# Editing a minibinder against a bacterial attachment protein

The target is the bacterial "protein required for attachment to host cells".

Target sequence: MKTIPTLYLLAGEDGFRLLHDAGKGLAELSQAKADDFPDVAHDFSSERGRSHTVGVQFTGDGGKSDAEIERPRLAQHAVAALAAEWDKGAHDRMVISAGPKMLGALRDAMPKQVQEKIAAELHKDLMKVAAHDLPSHFKDLPL

Starting binder sequence: SSAEQDAREIAEDARIDEEAREIYRAFLRELERGDSDKELMRLLARVHRLHVRVIRSRRARRARQ

A model of the two together, with the target as the first chain:
């Protein structure tokens, strides 16, 4: 029995996960948290000074919330990670799952090549779901 | 010293992040122009590899704390 090699990106407001098919379920390829990226929630001047005032320091954003500043930055990192894993050539399609705002941010950061390989999108933040429980969330997708 | 090693690592991380930002700006310009999807993906992969180096460096320092 053949399966189509599928790359999964799960994203939420505080991180993202990349997974792939591994026998009886999905296995983690990599993961990252927003805190791993200095430009998402913190400036580069000090690691010990981590706080959510970075957006005010850099943009003078005129009232944007921290999430509205951080989400596009985190989405850009998630798409870069997805692209790097896709470029290895081991997969034939993608599945993406995120809440509505993060999903919009992911699409805004994607090249056309990535968008064309998306076989399904779930409008759910599945970041807290253990890998062995993920297949039940994907079983009804038209894959 | 340990503090001197951390300072060198943080400075190197900042240089790597600046290189990644330069590449990402190039990616955004090429994305807007509608250039080759293959080159766009290669630029993103380069950005990610640089970020992985910084992430690994930051995690290692935190583990030593």
């Amino acid at each position: 029995m053949k399966t189509i090699p599928t790359l999964y990106l799960l994203a939420g407001e505080d991180g993202f996960r990349l997974l792939h098919d591994a026998g009886k379920g999905l296995a983690e390829l990599s993961q990252a948290k927003a805190d791993d990226f200095p430009d998402v929630a913190h400036d580069f001047s000090s690691e010990r000074g981590r706080s959510h005032t970075v957006g005010v320091q850099f943009t003078g954003d005129g009232g944007k919330s921290d999430a509205e500043i951080e989400r596009p930055r985190l989405a850009q990192h998630a798409v870069a990670a997805l692209a790097a894993e896709w470029d290895k050539g081991a997969h034939d399609r993608m599945v993406i799952s995120a809440g509505p705002k993060m999903l919009g941010a992911l699409r805004d950061a994607m090249p056309k090549q990535v968008q064309e390989k998306i076989a399904a999108e779930l409008h759910k933040d599945l970041m807290k779901v253990a890998a062995h429980d993920l297949p039940s969330h994907f079983k009804d997708l038209p894959l | 010293s340990s503090a001197e090693q951390d300072a060198r690592e943080i400075a190197e991380d900042a240089r790597i992040d600046e290189e990644a930002r330069e590449i990402y700006r190039a990616f955004l310009r090429e994305l807007e122009r509608g250039d080759s999807d293959k080159e766009l993906m290669r630029l993103l992969a380069r950005v990610h590899r640089l970020h992985v180096r910084v992430i690994r460096s930051r995690r290692a320092r935190r583990a030593r704390q």

All structures and effects on binding described here are computed, not measured.

## The second helix and the target's loops

Q: The first step is R58Q, on the binder's second helix, where Arg58 rests against Pro38 in a target loop. Which is predicted to bind more strongly, the variant or the starting design?

A: The starting design, by far, so it remains the working design. The variant cannot be placed reliably on the target. Arginine's charge may matter beside this acidic stretch.

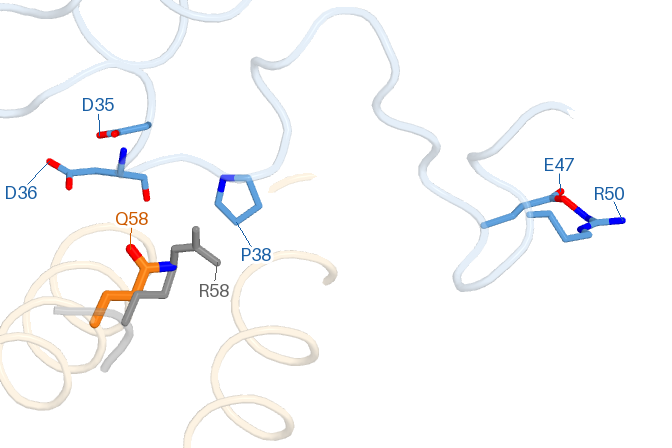
R58Q near target Asp35, Asp36 and Pro38, with the old side chain gray, the new one orange and target residues blue. Throughout, dashed lines are the polar contacts of just the one model drawn; the text goes by what most predictions agree on, which may be fewer bonds.

Q: This step pairs M41L with R58H. On the second helix, Met41 touches target Ala83, Trp86, Gln113 and Val114, while Arg58 meets target Pro38. Is the variant predicted to be a worse binder?

A: Yes, much worse, and both edits are dropped. No trustworthy bound structure emerges, and the loss cannot be assigned to either edit alone.

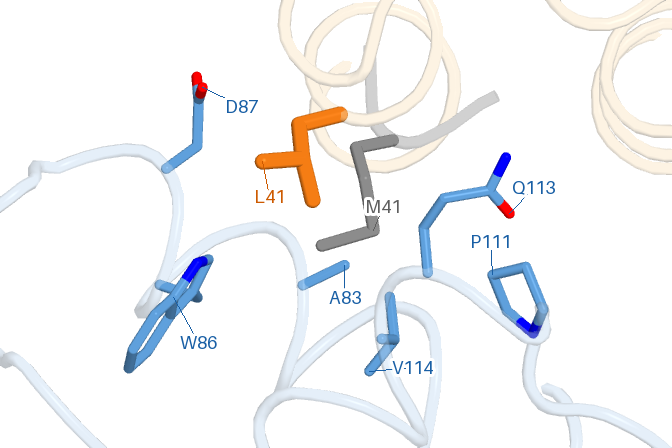
M41L among target Ala83, Trp86, Gln113 and Val114.

## Both helices across the target surface

Q: D17L and L31Y alter the first helix, where Asp17 grazes target Pro38 and Leu31 hardly reaches target Pro111. Judge this variant: does predicted binding drop?

A: No, it climbs, and both edits enter the working design. Leu17 lies against target Pro38 and Asp39. Tyr31 covers target Pro111, Lys112 and Gln113, hydrogen bonding to the Lys112 backbone. Removing a negative charge near an acidic loop could help, as could the added packing, but their effects are not separated.

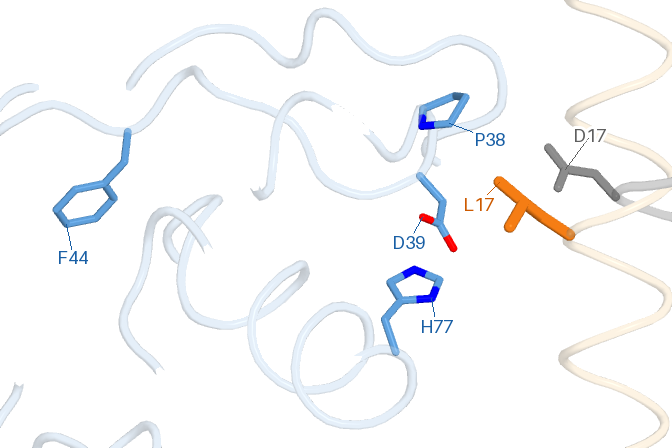
D17L beside target Pro38, Asp39 and Phe44.

Q: The next step combines M41L and V47L on the second helix. Met41 now contacts target Ala83, Trp86, Asp87, Val114 and Lys117, and Val47 touches target Ala80. True or false: these edits boost predicted affinity.

A: False; it falls steeply, and neither is kept. The model finds no dependable placement. M41L is common to two such results, which suggests, without proving, that branched leucine is a poor substitute for flexible methionine here.

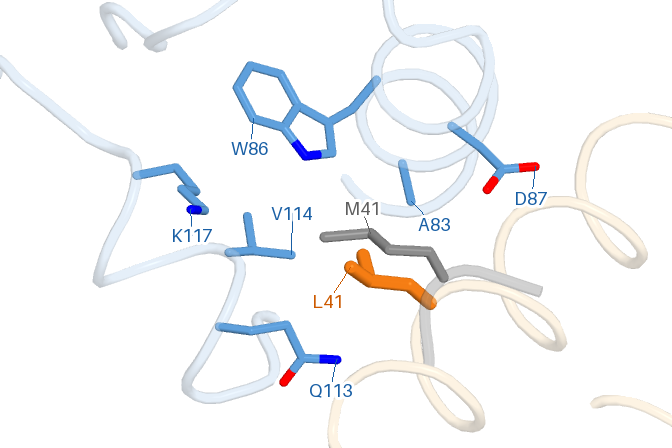
M41L with target Ala83, Trp86, Asp87, Val114 and Lys117.

Q: I55M changes a second-helix residue lying against target Asp36 and Phe37. Is predicted binding preserved, improved or reduced?

A: Improved, so Met55 is carried forward. It touches the same target residues, leaving the gain without a clear local explanation. Elsewhere, binder Ile10 and Leu17 reach target Phe44, and binder Arg61 forms a salt bridge with target Asp43, which may contribute.

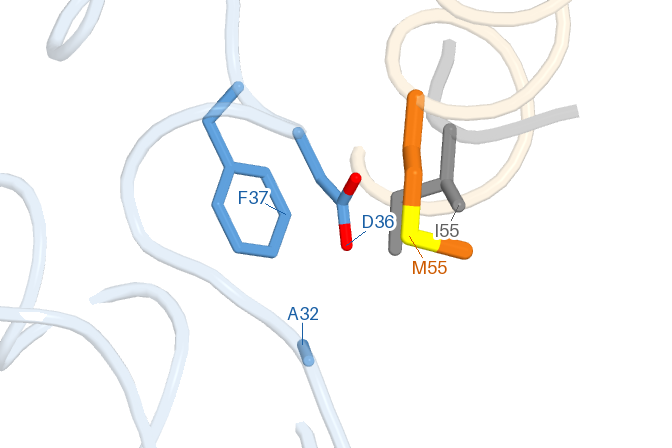
I55M next to target Ala32, Asp36 and Phe37.

Q: Y31R replaces the first-helix tyrosine, which in the working design now leans on target Gln113. How would you describe its expected impact on binding?

A: Positive, most likely, and Arg31 stays. It hydrogen bonds to the backbone of target Asp108 and Met110. Arginine's long reach and hydrogen bond donors probably suit the carbonyls exposed where a target helix ends. Farther away, binder Arg59 and Arg62 also gain bonds to the target backbone.

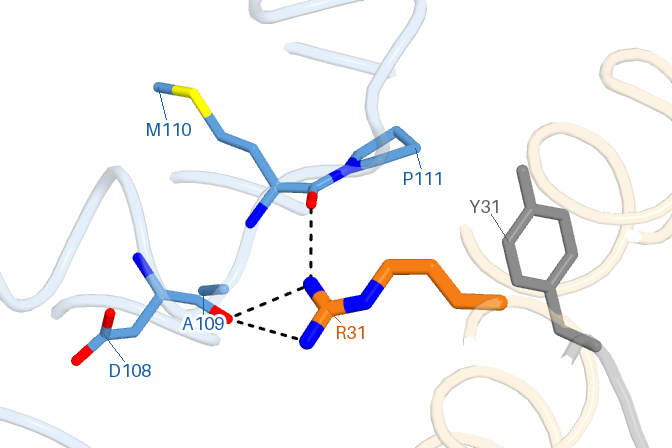
Y31R near target Asp108, Ala109, Met110 and Pro111, with the old binder laid onto the new pose.

## The second helix along target His77 and the acidic patch

Q: This step makes L44I, H51Q and R58N. Leu44 touches target Ala83 and Pro111, and His51 hydrogen bonds to target His77. Arg58 engages target Asp35, Asp36 and Pro38 and has a salt bridge to Asp43. Which is predicted to bind more strongly, the variant or the working design?

A: The working design, by a wide margin, so it stands. Ile44 contacts target Ala80 and Ala83, and Gln51 keeps the bond to target His77. Asn58 retains only a bond to the backbone of target Asp35. The lost salt bridge is a plausible cause, though any of the edits could contribute.

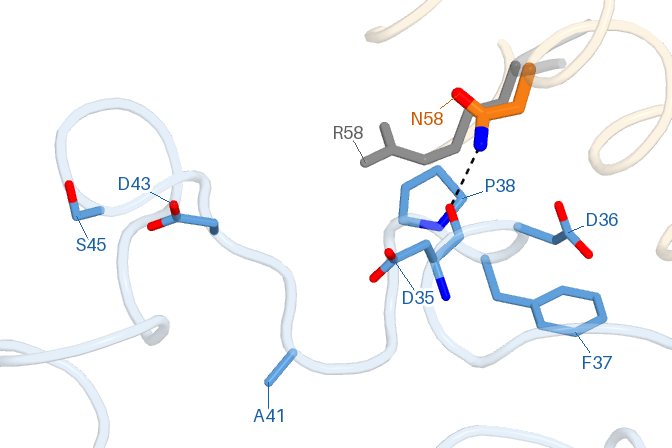
R58N facing target Asp35, Asp36, Pro38 and Asp43.

Q: R59N replaces an arginine that forms a salt bridge with target Asp36 and bonds to the backbone of target Gln31. Is the binder predicted to be worse afterward?

A: Yes, far worse, and Arg59 is retained. Asn59 only brushes target Asp36. Being short and neutral, it presumably supplies neither the reach nor the charge pairing of arginine.

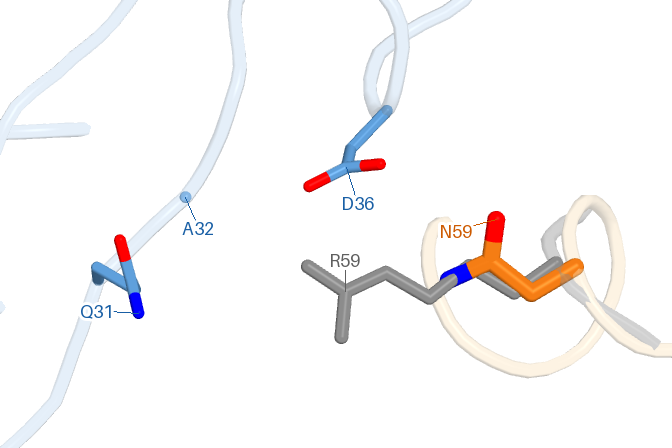
R59N near target Gln31, Ala32 and Asp36.

Q: H51I removes the histidine that sits against target His77 and hydrogen bonds to it. Judge this variant: does computed binding drop?

A: Yes, it drops sharply, and the edit is set aside. Ile51 touches target Phe37 and His77, but its side chain cannot hydrogen bond, and the binder shifts. Nonpolar contact apparently does not make up for the polar link.

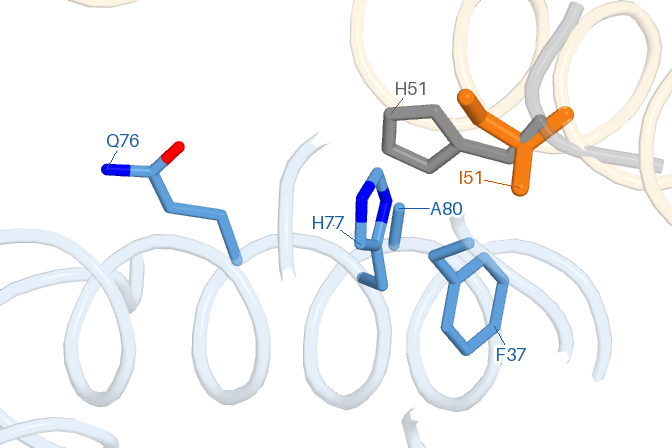
H51I beside target Phe37, Gln76, His77 and Ala80.

Q: L44K comes with R59E. Leu44 nestles against target Ala83 and Pro111, while Arg59 pairs with target Asp36. True or false: these edits raise modelled affinity.

A: False; it goes far down, and both are discarded. With no reliable complex to inspect, chemistry offers two possibilities: Lys44 brings charge into a nonpolar patch, and Glu59 may repel target Asp36.

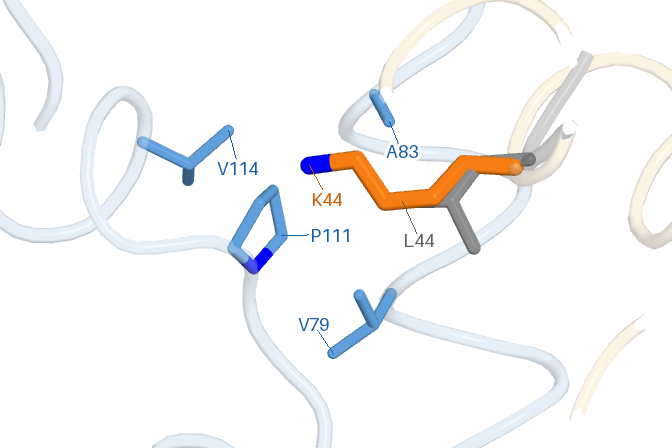
L44K near target Val79, Ala83, Pro111 and Val114, with the variant laid onto the earlier design's pose.

## The target's nonpolar face and its polar edges

Q: D37L, H48W and M55I all fall on the second helix. Asp37 contacts target Gln113, His48 lies over target Ala80, Ala81 and Ala84, and Met55 meets target Asp36 and Phe37. Is predicted binding preserved, improved or reduced?

A: Improved, and all three join the working design, returning position 55 to isoleucine. The binder shifts, and Leu37 touches target Pro111, Gln113, Val114 and Lys117. Trp48 still covers the alanines and also reaches target Phe16 and Phe37, while Ile55 keeps the same partners. The small alanines plausibly leave room for a broad ring, and leucine may suit the proline and valine, but no edit can be credited alone.

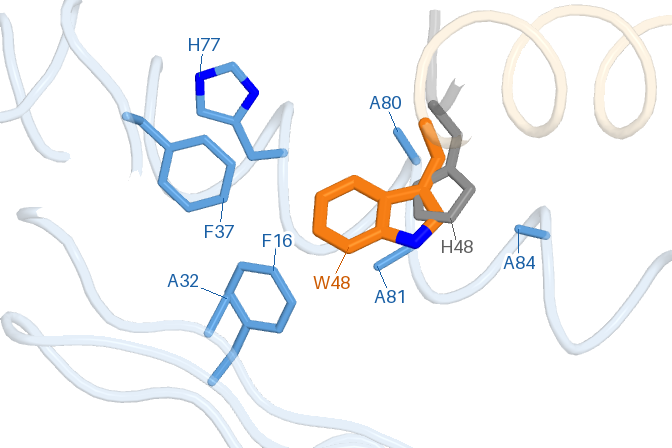
H48W among target Phe16, Phe37, Ala80, Ala81 and Ala84.

Q: M41Q replaces the methionine now surrounded by target Ala83, Trp86, Pro111 and Val114. How would you describe its predicted impact on binding?

A: Strongly negative, most likely, so Met41 stays. Gln41 makes only glancing contact with target Ala83, Trp86 and Asp87. Glutamine is about as long as methionine, but its polar amide probably fares poorly in this largely nonpolar pocket.

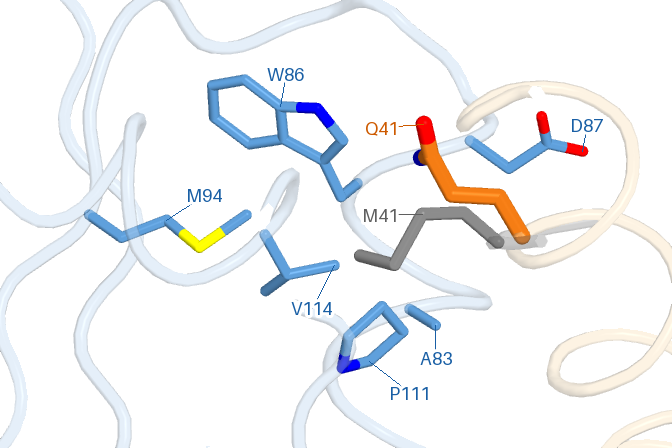
M41Q with target Ala83, Trp86, Asp87, Pro111 and Val114.

Q: This step joins R42N and R59N on the second helix. Arg42 scarcely touches target Asp87, and Arg59 has its salt bridge to target Asp36. Which is predicted to bind more strongly, the variant or the working design?

A: Neither; they look equivalent, and the working design is unchanged. Asn42 hydrogen bonds to target Asp87, while Asn59 has no lasting contact. Since R59N alone is very costly in an earlier design, either Asn42 may compensate or the intervening edits may soften that loss.

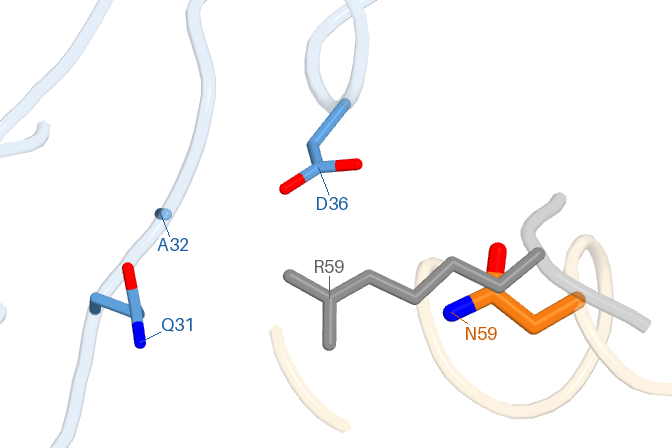
R59N alongside target Gln31, Ala32 and Asp36.

Q: M41F puts an aromatic ring where Met41 meets target Ala83, Trp86, Pro111 and Val114. Is this expected to make a worse binder?

A: Yes, a much worse one, and the edit is dropped. Phe41 touches target Trp86, Asp87 and Val114 but misses Ala83 and Pro111. Binder Arg31 also loses its bonds to the target backbone. The rigid ring may fit badly, suggesting that the pocket selects for shape as well as nonpolar character.

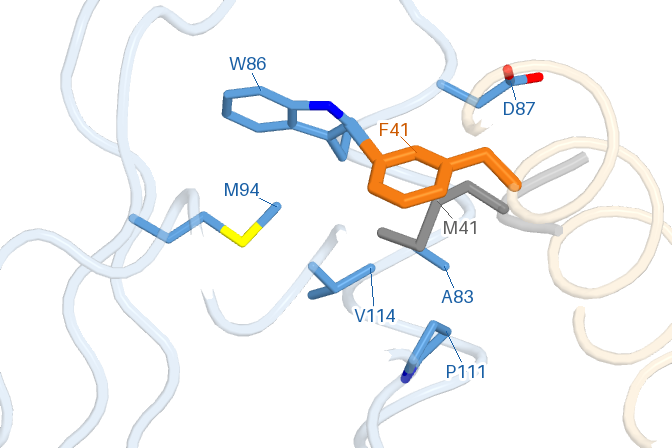
M41F among target Ala83, Trp86, Asp87, Pro111 and Val114.

Q: V47E adds a charge to the second helix, where Val47 now just skims target Ala80. Judge this variant: does predicted binding drop?

A: No, it holds steady, and the working design keeps Val47. Glu47 hydrogen bonds to target Gln76. This position probably lies at the rim, where water accommodates a charge and a new hydrogen bond adds little.

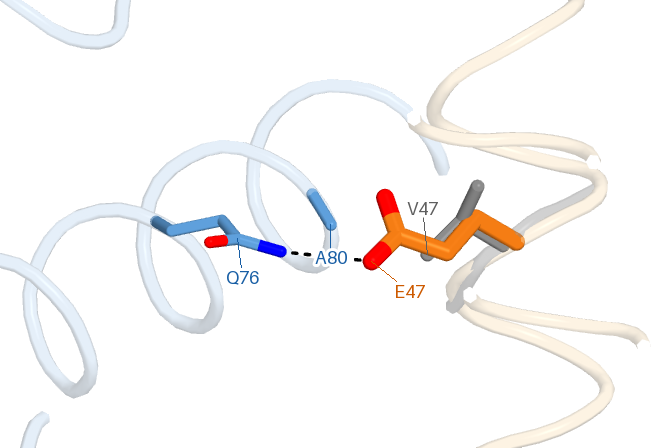
V47E beside target Gln76 and Ala80.

Q: R59Y swaps out the arginine paired with target Asp36. True or false: this boosts computed affinity.

A: False; it declines greatly, so Arg59 remains. Tyr59 finds no stable partner, and binder Leu37 and Met41 lose touch with target Pro111. The missing salt bridge may matter, but the R42N and R59N variant tolerates its absence, so the distant changes may also count.

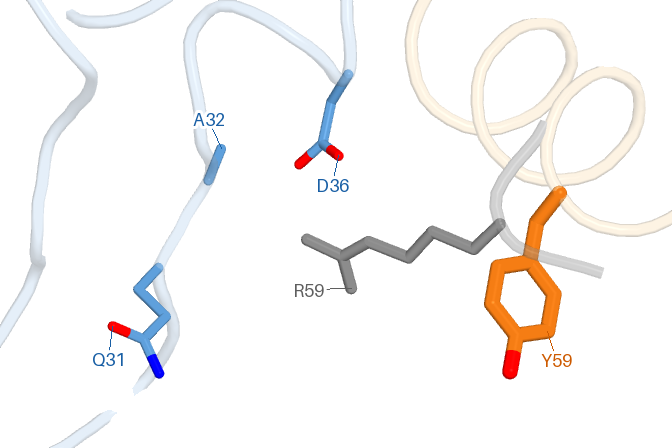
R59Y near target Gln31, Ala32 and Asp36.

Q: L40I, L44P and R62K alter the second helix. Leu40 touches target Pro111, and Leu44 touches target Ala83 and Pro111. Arg62 bonds to the backbone of target Asp35 and pairs with target Asp36. Is predicted binding preserved, improved or reduced?

A: Reduced, and none is kept. The binder shifts: Ile40 meets target Gln113, Pro44 retains only target Ala83, and Lys62 forms a salt bridge with target Asp35. Proline may distort the helix and loosen packing around target Pro111, though its effect is not isolated.

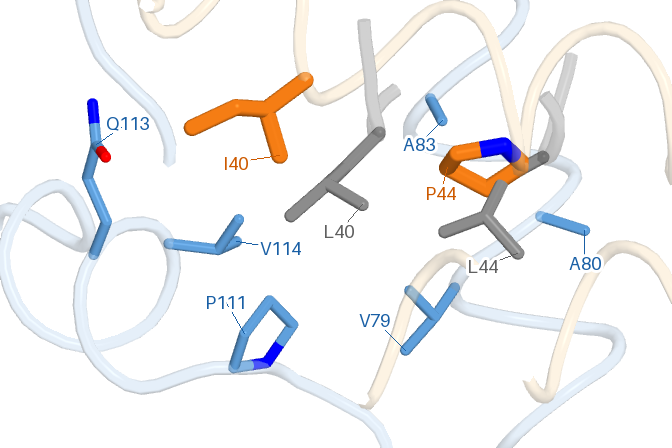
L44P and L40I near target Ala83, Pro111, Gln113 and Val114.

## The whole interface

The best design carries D17L, L31R, D37L and H48W relative to the start. It is predicted to bind far better than the starting design, and its interface is modelled with confidence.

Final binder sequence: SSAEQDAREIAEDARILEEAREIYRAFLRERERGDSLKELMRLLARVWRLHVRVIRSRRARRARQ

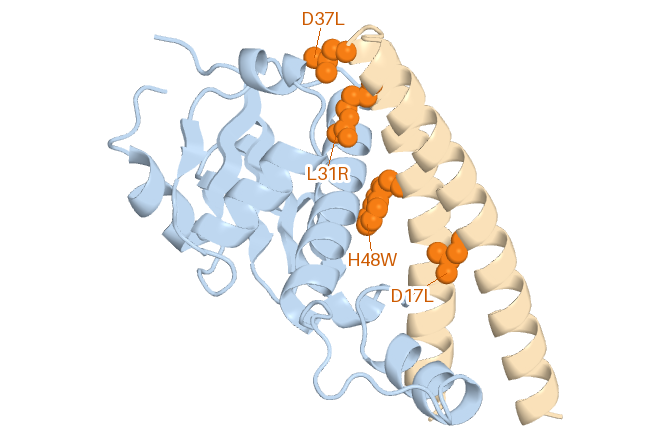
The final complex, with the target pale blue, the binder pale orange and side chains that differ from the start as orange spheres.

The predictions favor a nonpolar binder face over target Ala83, Trp86, Pro111 and Val114, supplied by Leu37, Leu40, Met41 and Leu44. The evidence is clearest for flexible methionine at position 41. They also favor designs with a broad Trp48 spanning the target's alanines and phenylalanines, and with Leu17 on target Pro38, although both arrive alongside other edits. Position 55 accommodates isoleucine or methionine, with methionine ahead in the only direct comparison.

Around this core, the favored binder has Arg31 bonding to the target backbone near Asp108, His51 against target His77, and Arg58, Arg59 and Arg62 facing the target's acidic Asp35, Asp36 and Asp43.

The predictions argue against glutamine or phenylalanine at binder position 41, isoleucine at 51, and replacing Arg58 or, in most settings, Arg59. Less certainly, because the edits come in combinations, they also disfavor leucine at 41 and isoleucine, lysine or proline at 44.